# Nanobody variants against a tetratricopeptide repeat protein

The target is a tetratricopeptide repeat protein from Nocardioidaceae: MSEFEFTAPRAIFMPQRGYEDAYRTAYDLLVRRFPAEALSLIEPALAEDSDHRGLLTLRAWAYMLRAQLGRAEADLRALVERDPSDAWALHGLGRVLERQFRPAEALGYLRLAAVMSDDYDHQAAVYRVEQQLARES

The starting nanobody, numbered sequentially along its chain: QLQLVESGGGLVQAGGSMRLSCAASGTVTLLFVGWHRQAPGKQRELVAIIYGGDTSYKDSVKGRFTISRDNTKNTVYLQMNSLKVEDTAVYYCAAAPSVRVPDVYWGQGTQVTVSS

Folding the sequences together gives this model.
């Protein structure tokens, strides 16, 4: 698993219809670091409703925990397209791009997340990537 | 390049009101605009966001502060009512025109001082 902590997304207490049990069970599995088990619940539900934002968020999180970075990137981009103010998804996208050795591209998303939140981890990620780019130039 | 200019700051008594403006240069439509503030000796904190028609506020300013947008002037406002001494800070606007090419632009800041 990654040495870097990644903050869990805020739990959604207002369920989207039809998937509350799958969402809550998968969320708990991800908190407990069982992403493969969470995916087994998430994937069938998303096959029925591919636009379910709560489950898409959990799938992105599961892919990040499993270091399936290309799949995580795709889900995070879909989340950001639907809600460009989703600071969690913006930060996650930046972190996934950073782990893919794309720090210049990551920096823009990390900066967006940092201006949309009071999360010090979001600001710390910006400074880390800025320092990396300064050293490489 | 997008330039942001804040204005409207100054000195006001506690309980008073003040409106800040963030004017964007050019004709670029802004996806998101946020107001941040930094009090002396503290880290910068998010105060209010407007994205499209949606708004969000830090809990300590809810009901007192209102963010709004005038697209015809490419300007975003922060109306601050019932001001408190703890609202004293430099207020900055930050803006992004698109998440597809995610660039964040910051204004120079405007000082707000609330006296008791």
């Amino acid at each position: 698993m990654s040495e870097f902590e990644f903050t869990a997304p805020r739990a959604i207490f207002m369920p989207q219809r039809g998937y509350e049990d799958a969402y809550r069970t998968a969320y708990d599995l991800l908190v407990r670091r069982f992403p493969a088990e969470a995916l087994s619940l998430i994937e069938p539900a998303l096959a029925e409703d591919s636009d379910h934002r709560g489950l898409l968020t959990l799938r992105a999180w599961a892919y990040m925990l499993r270091a399936q970075l290309g799949r995580a990137e795709a889900d995070l981009r879909a989340l950001v397209e639907r809600d460009p103010s989703d600071a969690w998804a913006l930060h996650g996208l930046g972190r996934v791009l950073e782990r893919q050795f794309r720090p210049a591209e990551a920096l823009g998303y990390l900066r967006l997340a940092a201006v949309m939140s009071d999360d010090y981890d979001h600001q710390a990620a910006v400074y880390r990537v800025e320092q990396q780019l300064a050293r490489e130039s | 390049q997008l330039q942001l200019v804040e204005s409207g700051g100054g000195l006001v008594q506690a309980g008073g009101s003040m409106r800040l403006s963030c004017a964007a240069s050019g004709t670029v439509t802004l996806l998101f605009v946020g107001w941040h503030r930094q009090a002396p000796g503290k880290q910068r904190e998010l105060v209010a966001i407007i994205y499209g028609g949606d708004t969000s506020y830090k809990d300590s300013v809810k009901g007192r502060f209102t963010i709004s947008r005038d697209n015809t002037k490419n300007t975003v406002y922060l109306q601050m009512n019932s001001l408190k001494v703890e609202d004293t800070a430099v207020y900055y606007c930050a803006a992004a025109p698109s998440v597809r090419v995610p660039d964040v632009y910051w204004g120079q800041g405007t000082q707000v001082t609330v006296s008791s």

All structures and changes in binding described here are computed predictions, not measurements.

## Step 1: K58D

Problem: Hypothetically, would K58D make this binder worse or better at binding the target?

Solution: Far worse, by prediction. K58, in the binder's CDR2, forms a salt bridge with target D118, whereas the aspartate variant cannot be placed reliably on the target. Reversing the charge probably turns attraction into repulsion. The starting design remains the incumbent, the best design so far.

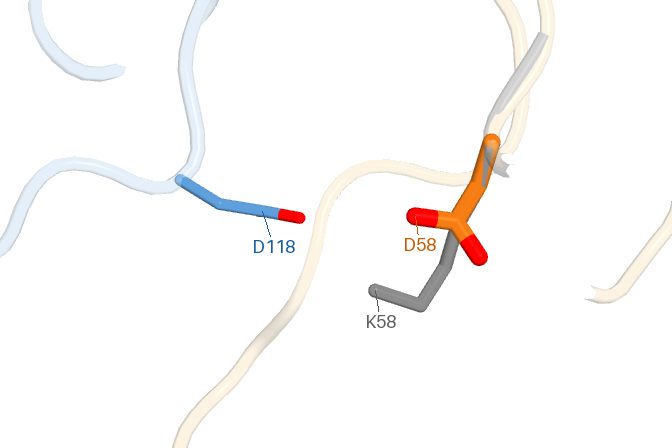
K58D near target D118, laid onto the incumbent's pose, with the old side chain gray, the new one orange and the target blue. Here and below, any dashes link polar atoms that lie close in one sampled model; the text goes by what most predictions agree on, which may be fewer bonds.

## Step 2: V104E

Problem: Does V104E compromise recognition of the target?

Solution: Yes, predicted recognition is severely compromised. V104 in CDR3 rests against target R111, L112 and V115, and with glutamate no dependable binding arrangement emerges. Although R111 offers a positive charge, the cost of burying an acid beside leucine and valine likely dominates. V104 stays.

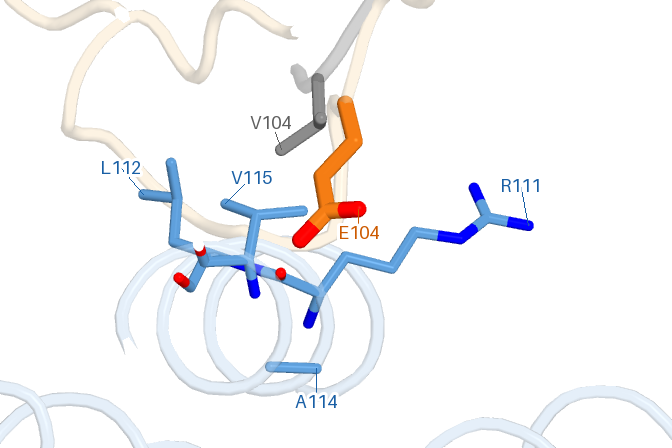
V104E laid onto the incumbent's pose, with target R111, L112, A114 and V115.

## Step 3: I49K

Problem: What happens to affinity for the target when I49K is introduced into the binder?

Solution: Predicted affinity holds about steady. I49 in CDR2 packs against target M116, while lysine instead hydrogen-bonds to that residue's backbone. Elsewhere, the salt bridge from binder R100 to target E81 disappears. The gain and losses may roughly cancel, and the incumbent keeps I49.

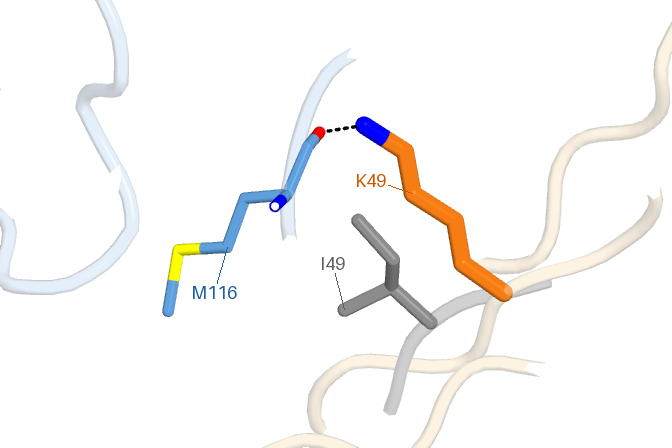
I49K beside target M116.

## Step 4: L30F

Problem: Would L30F be expected to make binding worse or better?

Solution: Neither, as modelled binding is about the same. At this CDR1 position, neither leucine nor phenylalanine makes lasting contact with the target, so the larger ring presumably has nothing to grip. The replacement is not kept.

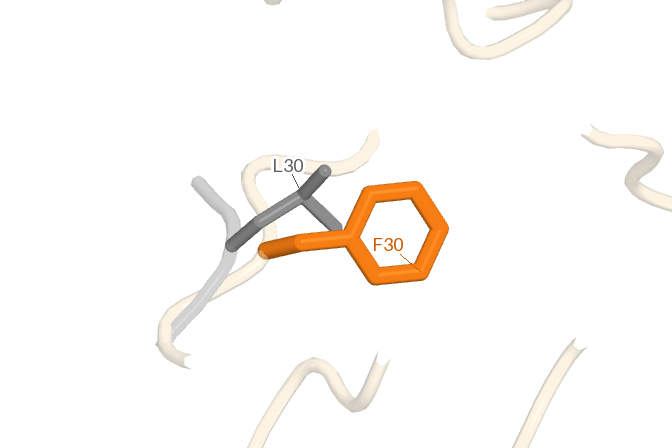
L30F, with no target residue close enough to be drawn.

## Step 5: V99A

Problem: Does V99A impair recognition of the target?

Solution: Yes, recognition is predicted to suffer. V99 in CDR3 touches target P84 and L112, and its backbone hydrogen-bonds to target Y109. The alanine variant's placement is uncertain. Alanine has the same backbone groups, so the loss of valine's branched, nonpolar bulk is the likelier cause. V99 is retained.

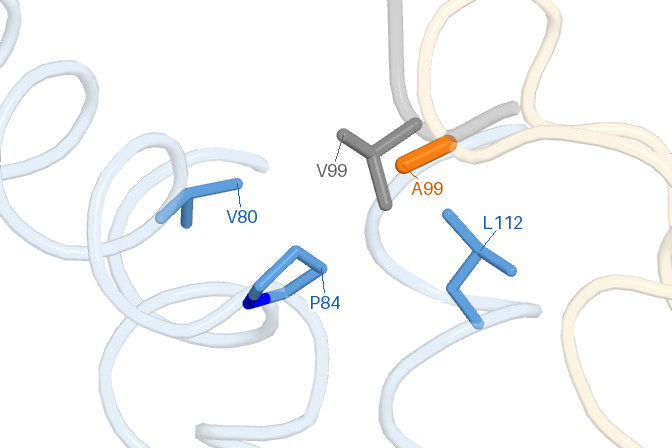
V99A with target V80, P84 and L112.

## Step 6: Y51V

Problem: How does affinity respond when the binder receives Y51V?

Solution: Computed affinity rises. Both tyrosine and valine at this CDR2 position lie against target P84 and S85, while binder V99 loses its contact with target L112. A compact side chain may fit this target loop more comfortably, but the contacts alone do not explain the gain. The Y51V variant becomes the incumbent.

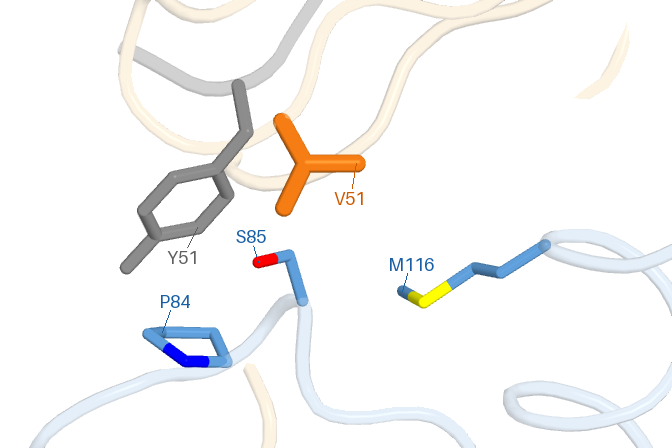
Y51V with target P84, S85 and M116.

## Step 7: L31F

Problem: Hypothetically, would L31F make the incumbent a worse binder or a better one?

Solution: Neither better nor worse, by prediction. L31 in CDR1 touches target P84, and phenylalanine reaches L112 and M116 as well. The wider contact brings no clear benefit, perhaps because the rigid ring fits imperfectly. The incumbent is unchanged.

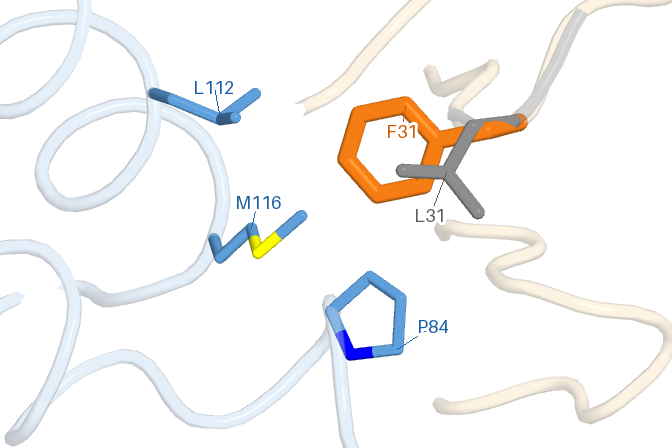
L31F with target P84, L112 and M116.

## Step 8: P102M

Problem: Does P102M compromise recognition of the target?

Solution: Yes, modelled recognition deteriorates sharply. P102 in CDR3 sits against G108, Y109 and L112 on a target helix, and the methionine variant finds no convincing fit. Proline may both hold the loop's shape and nestle into the shallow space over glycine, jobs for which a long, flexible side chain is poorly suited. P102 stays.

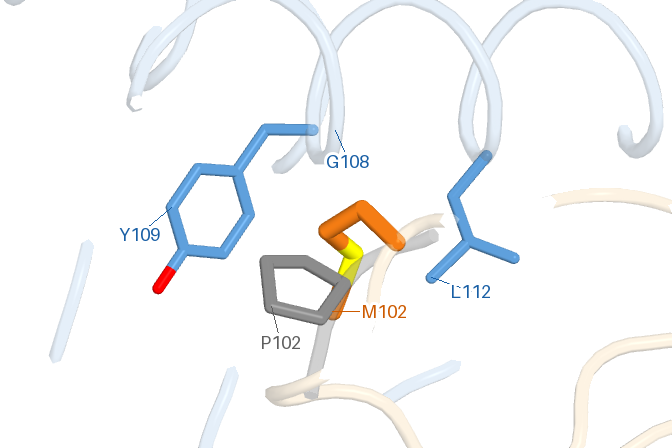
P102M with target G108, Y109 and L112.

## Step 9: F32I

Problem: What happens to affinity when F32I is introduced?

Solution: Predicted affinity falls. F32 in CDR1 covers target V115 and M116, whereas isoleucine meets L112 and M116. Binder A94 gains contact with target V115, and binder V99 regains target L112, but these additions apparently cannot make up for the broad aromatic face. F32 is kept.

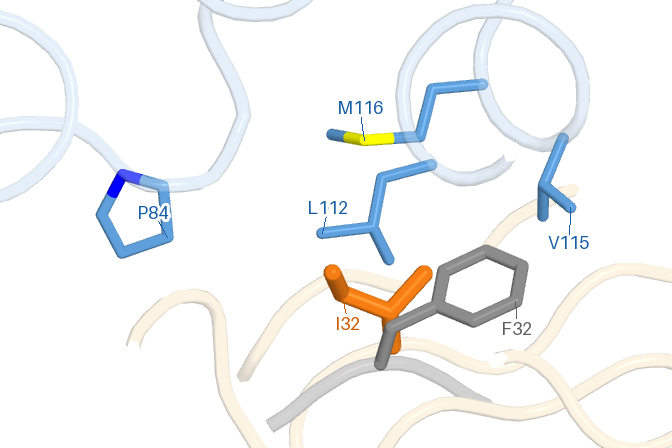
F32I with target P84, L112, V115 and M116.

## Step 10: R100K

Problem: Would R100K leave this binder worse or better at binding the target?

Solution: Neither, as computed binding changes little. R100 in CDR3 forms a salt bridge with target E81, which lysine only grazes, and binder I49 loses contact with target M116. Keeping a positive charge near E81 may be enough even without close pairing. The incumbent retains R100.

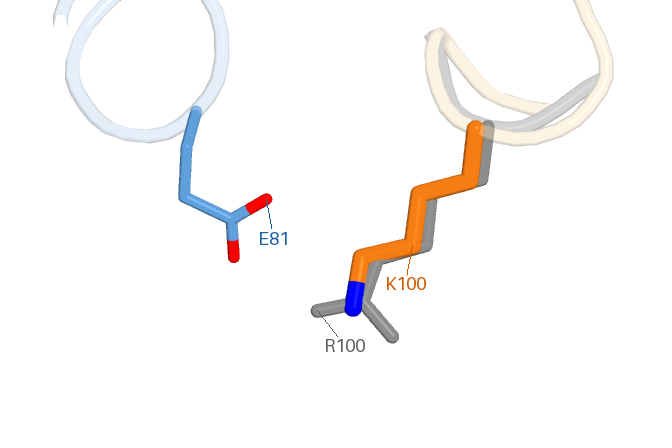
R100K near target E81.

## Step 11: F32N

Problem: Is recognition of the target compromised by F32N?

Solution: Yes, and the predicted loss is large. The binder's ring no longer covers target V115 and M116, and no trustworthy pose is found. Asparagine is both smaller and polar, which plausibly makes it an even poorer partner for this greasy patch than isoleucine. The replacement is dropped.

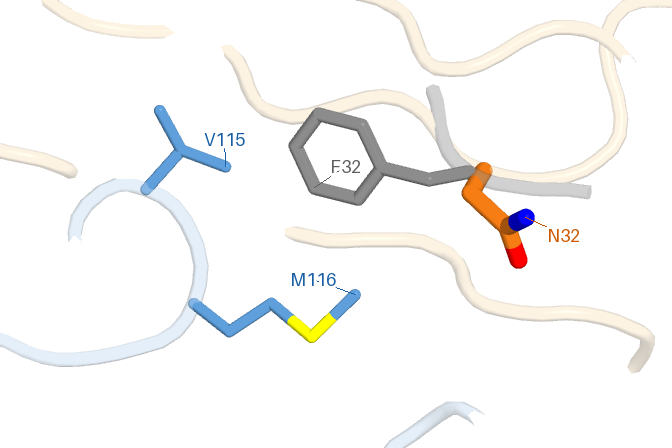
F32N laid onto the incumbent's pose, with target V115 and M116.

## Step 12: R100N

Problem: What does R100N do to affinity for the target?

Solution: Modelled affinity falls. The salt bridge to target E81 is gone, and asparagine makes no persistent contact in its place. Since lysine is tolerated here, the result suggests that the position needs a long, positively charged side chain. R100 stays.

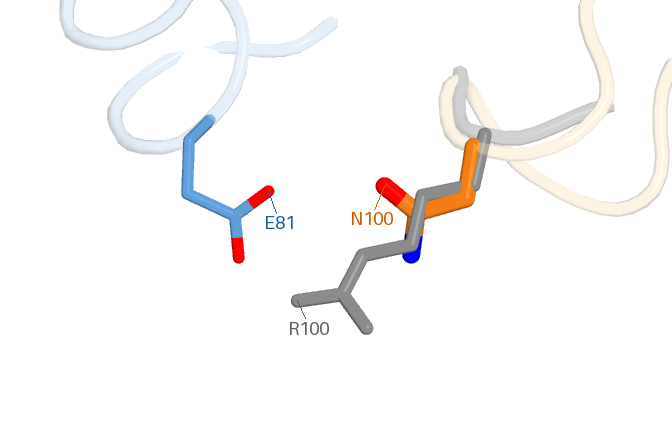
R100N near target E81.

## Step 13: V99E

Problem: Hypothetically, would V99E weaken or strengthen binding?

Solution: It weakens predicted binding. Valine leans on target P84, while glutamate has no stable partner. Binder R100 also loses its salt bridge with target E81, and binder E45 comes close to the like-charged target D118. As with alanine, lost nonpolar packing is a likely cause, and the added acid may also disturb the neighboring charge pair. V99 is kept.

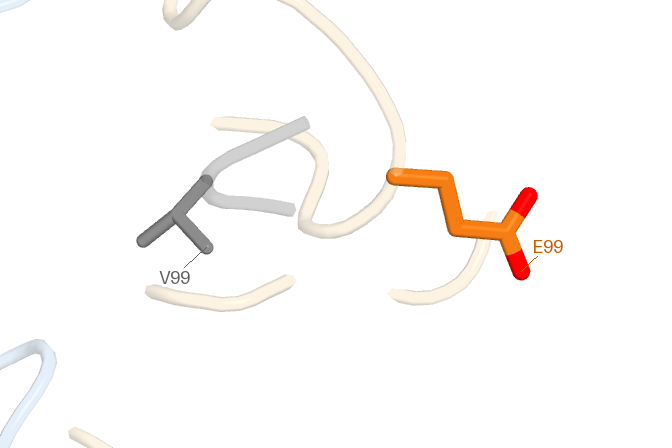
V99E with the old binder laid onto the new pose and no target residue close enough to be drawn.

## Step 14: L31M

Problem: Does L31M compromise recognition of the target?

Solution: No, predicted recognition improves. Methionine preserves leucine's contact with target P84 and extends to target M116. Phenylalanine also reaches M116 without a clear gain, so the advantage may lie in how a flexible, unbranched chain adapts to the surface. L31M joins Y51V in the incumbent.

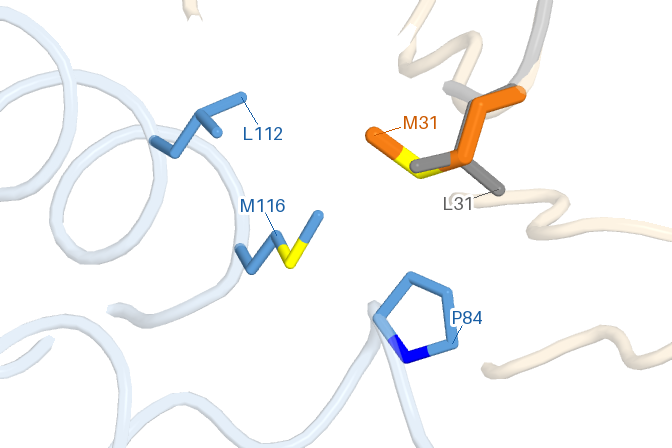
L31M with target P84, L112 and M116.

## Step 15: A94V

Problem: What happens to affinity when A94V is introduced into the binder?

Solution: Computed affinity rises. A94 in CDR3 has no consistent contact with the target, but valine reaches target V115. Filling this nonpolar space seems to outweigh the accompanying loss of the hydrogen bond between the backbone of binder V99 and target Y109. A94V is carried forward.

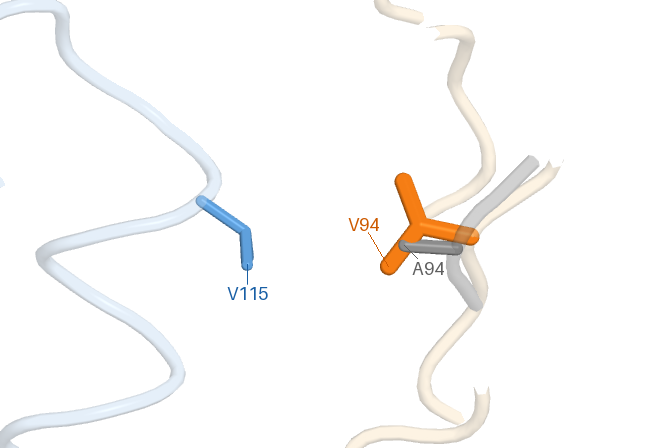
A94V beside target V115.

## The resulting design

The best design overall combines Y51V, L31M and A94V. It is predicted to bind far better than the start, and its interface is modelled with confidence.

Its sequence is: QLQLVESGGGLVQAGGSMRLSCAASGTVTLMFVGWHRQAPGKQRELVAIIVGGDTSYKDSVKGRFTISRDNTKNTVYLQMNSLKVEDTAVYYCVAAPSVRVPDVYWGQGTQVTVSS

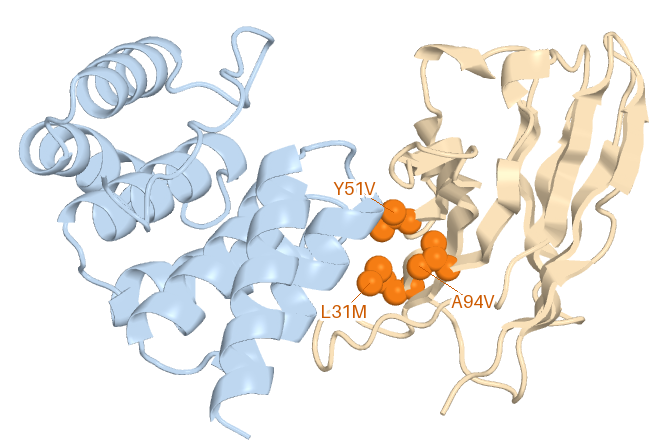
The whole final complex, with the target pale blue, the binder pale orange and the side chains that differ from the start as orange spheres.

## What this target wants from a binder

The predictions favor close nonpolar coverage of target L112, V115 and M116. Binder F32, V94, V104 and the framework residues H36 and W106 gather around V115, while binder M31, F32, L46, I49 and V51 meet M116. Binder H36 also hydrogen-bonds to the backbone of V115.

Shape appears to matter as much as hydrophobicity. Among the variants tried, the favored binder residues are a flexible methionine at 31, an aromatic ring at 32, compact valines at 51, 94, 99 and 104, and proline at 102 against target G108 and Y109. In the final model, binder V99 rests on target V80.

Around this patch, the predictions favor positive charge at binder position 100, facing target E81. They also prefer lysine to aspartate at binder position 58, although its salt bridge to target D118 is not among the final contacts.

They argue against acids at binder positions 58, 99 and 104, against shrinking F32 or V99, and against trading R100 for a short neutral residue or P102 for a long flexible one. Extra bulk alone, as with phenylalanine at 30 or 31, brings no predicted benefit.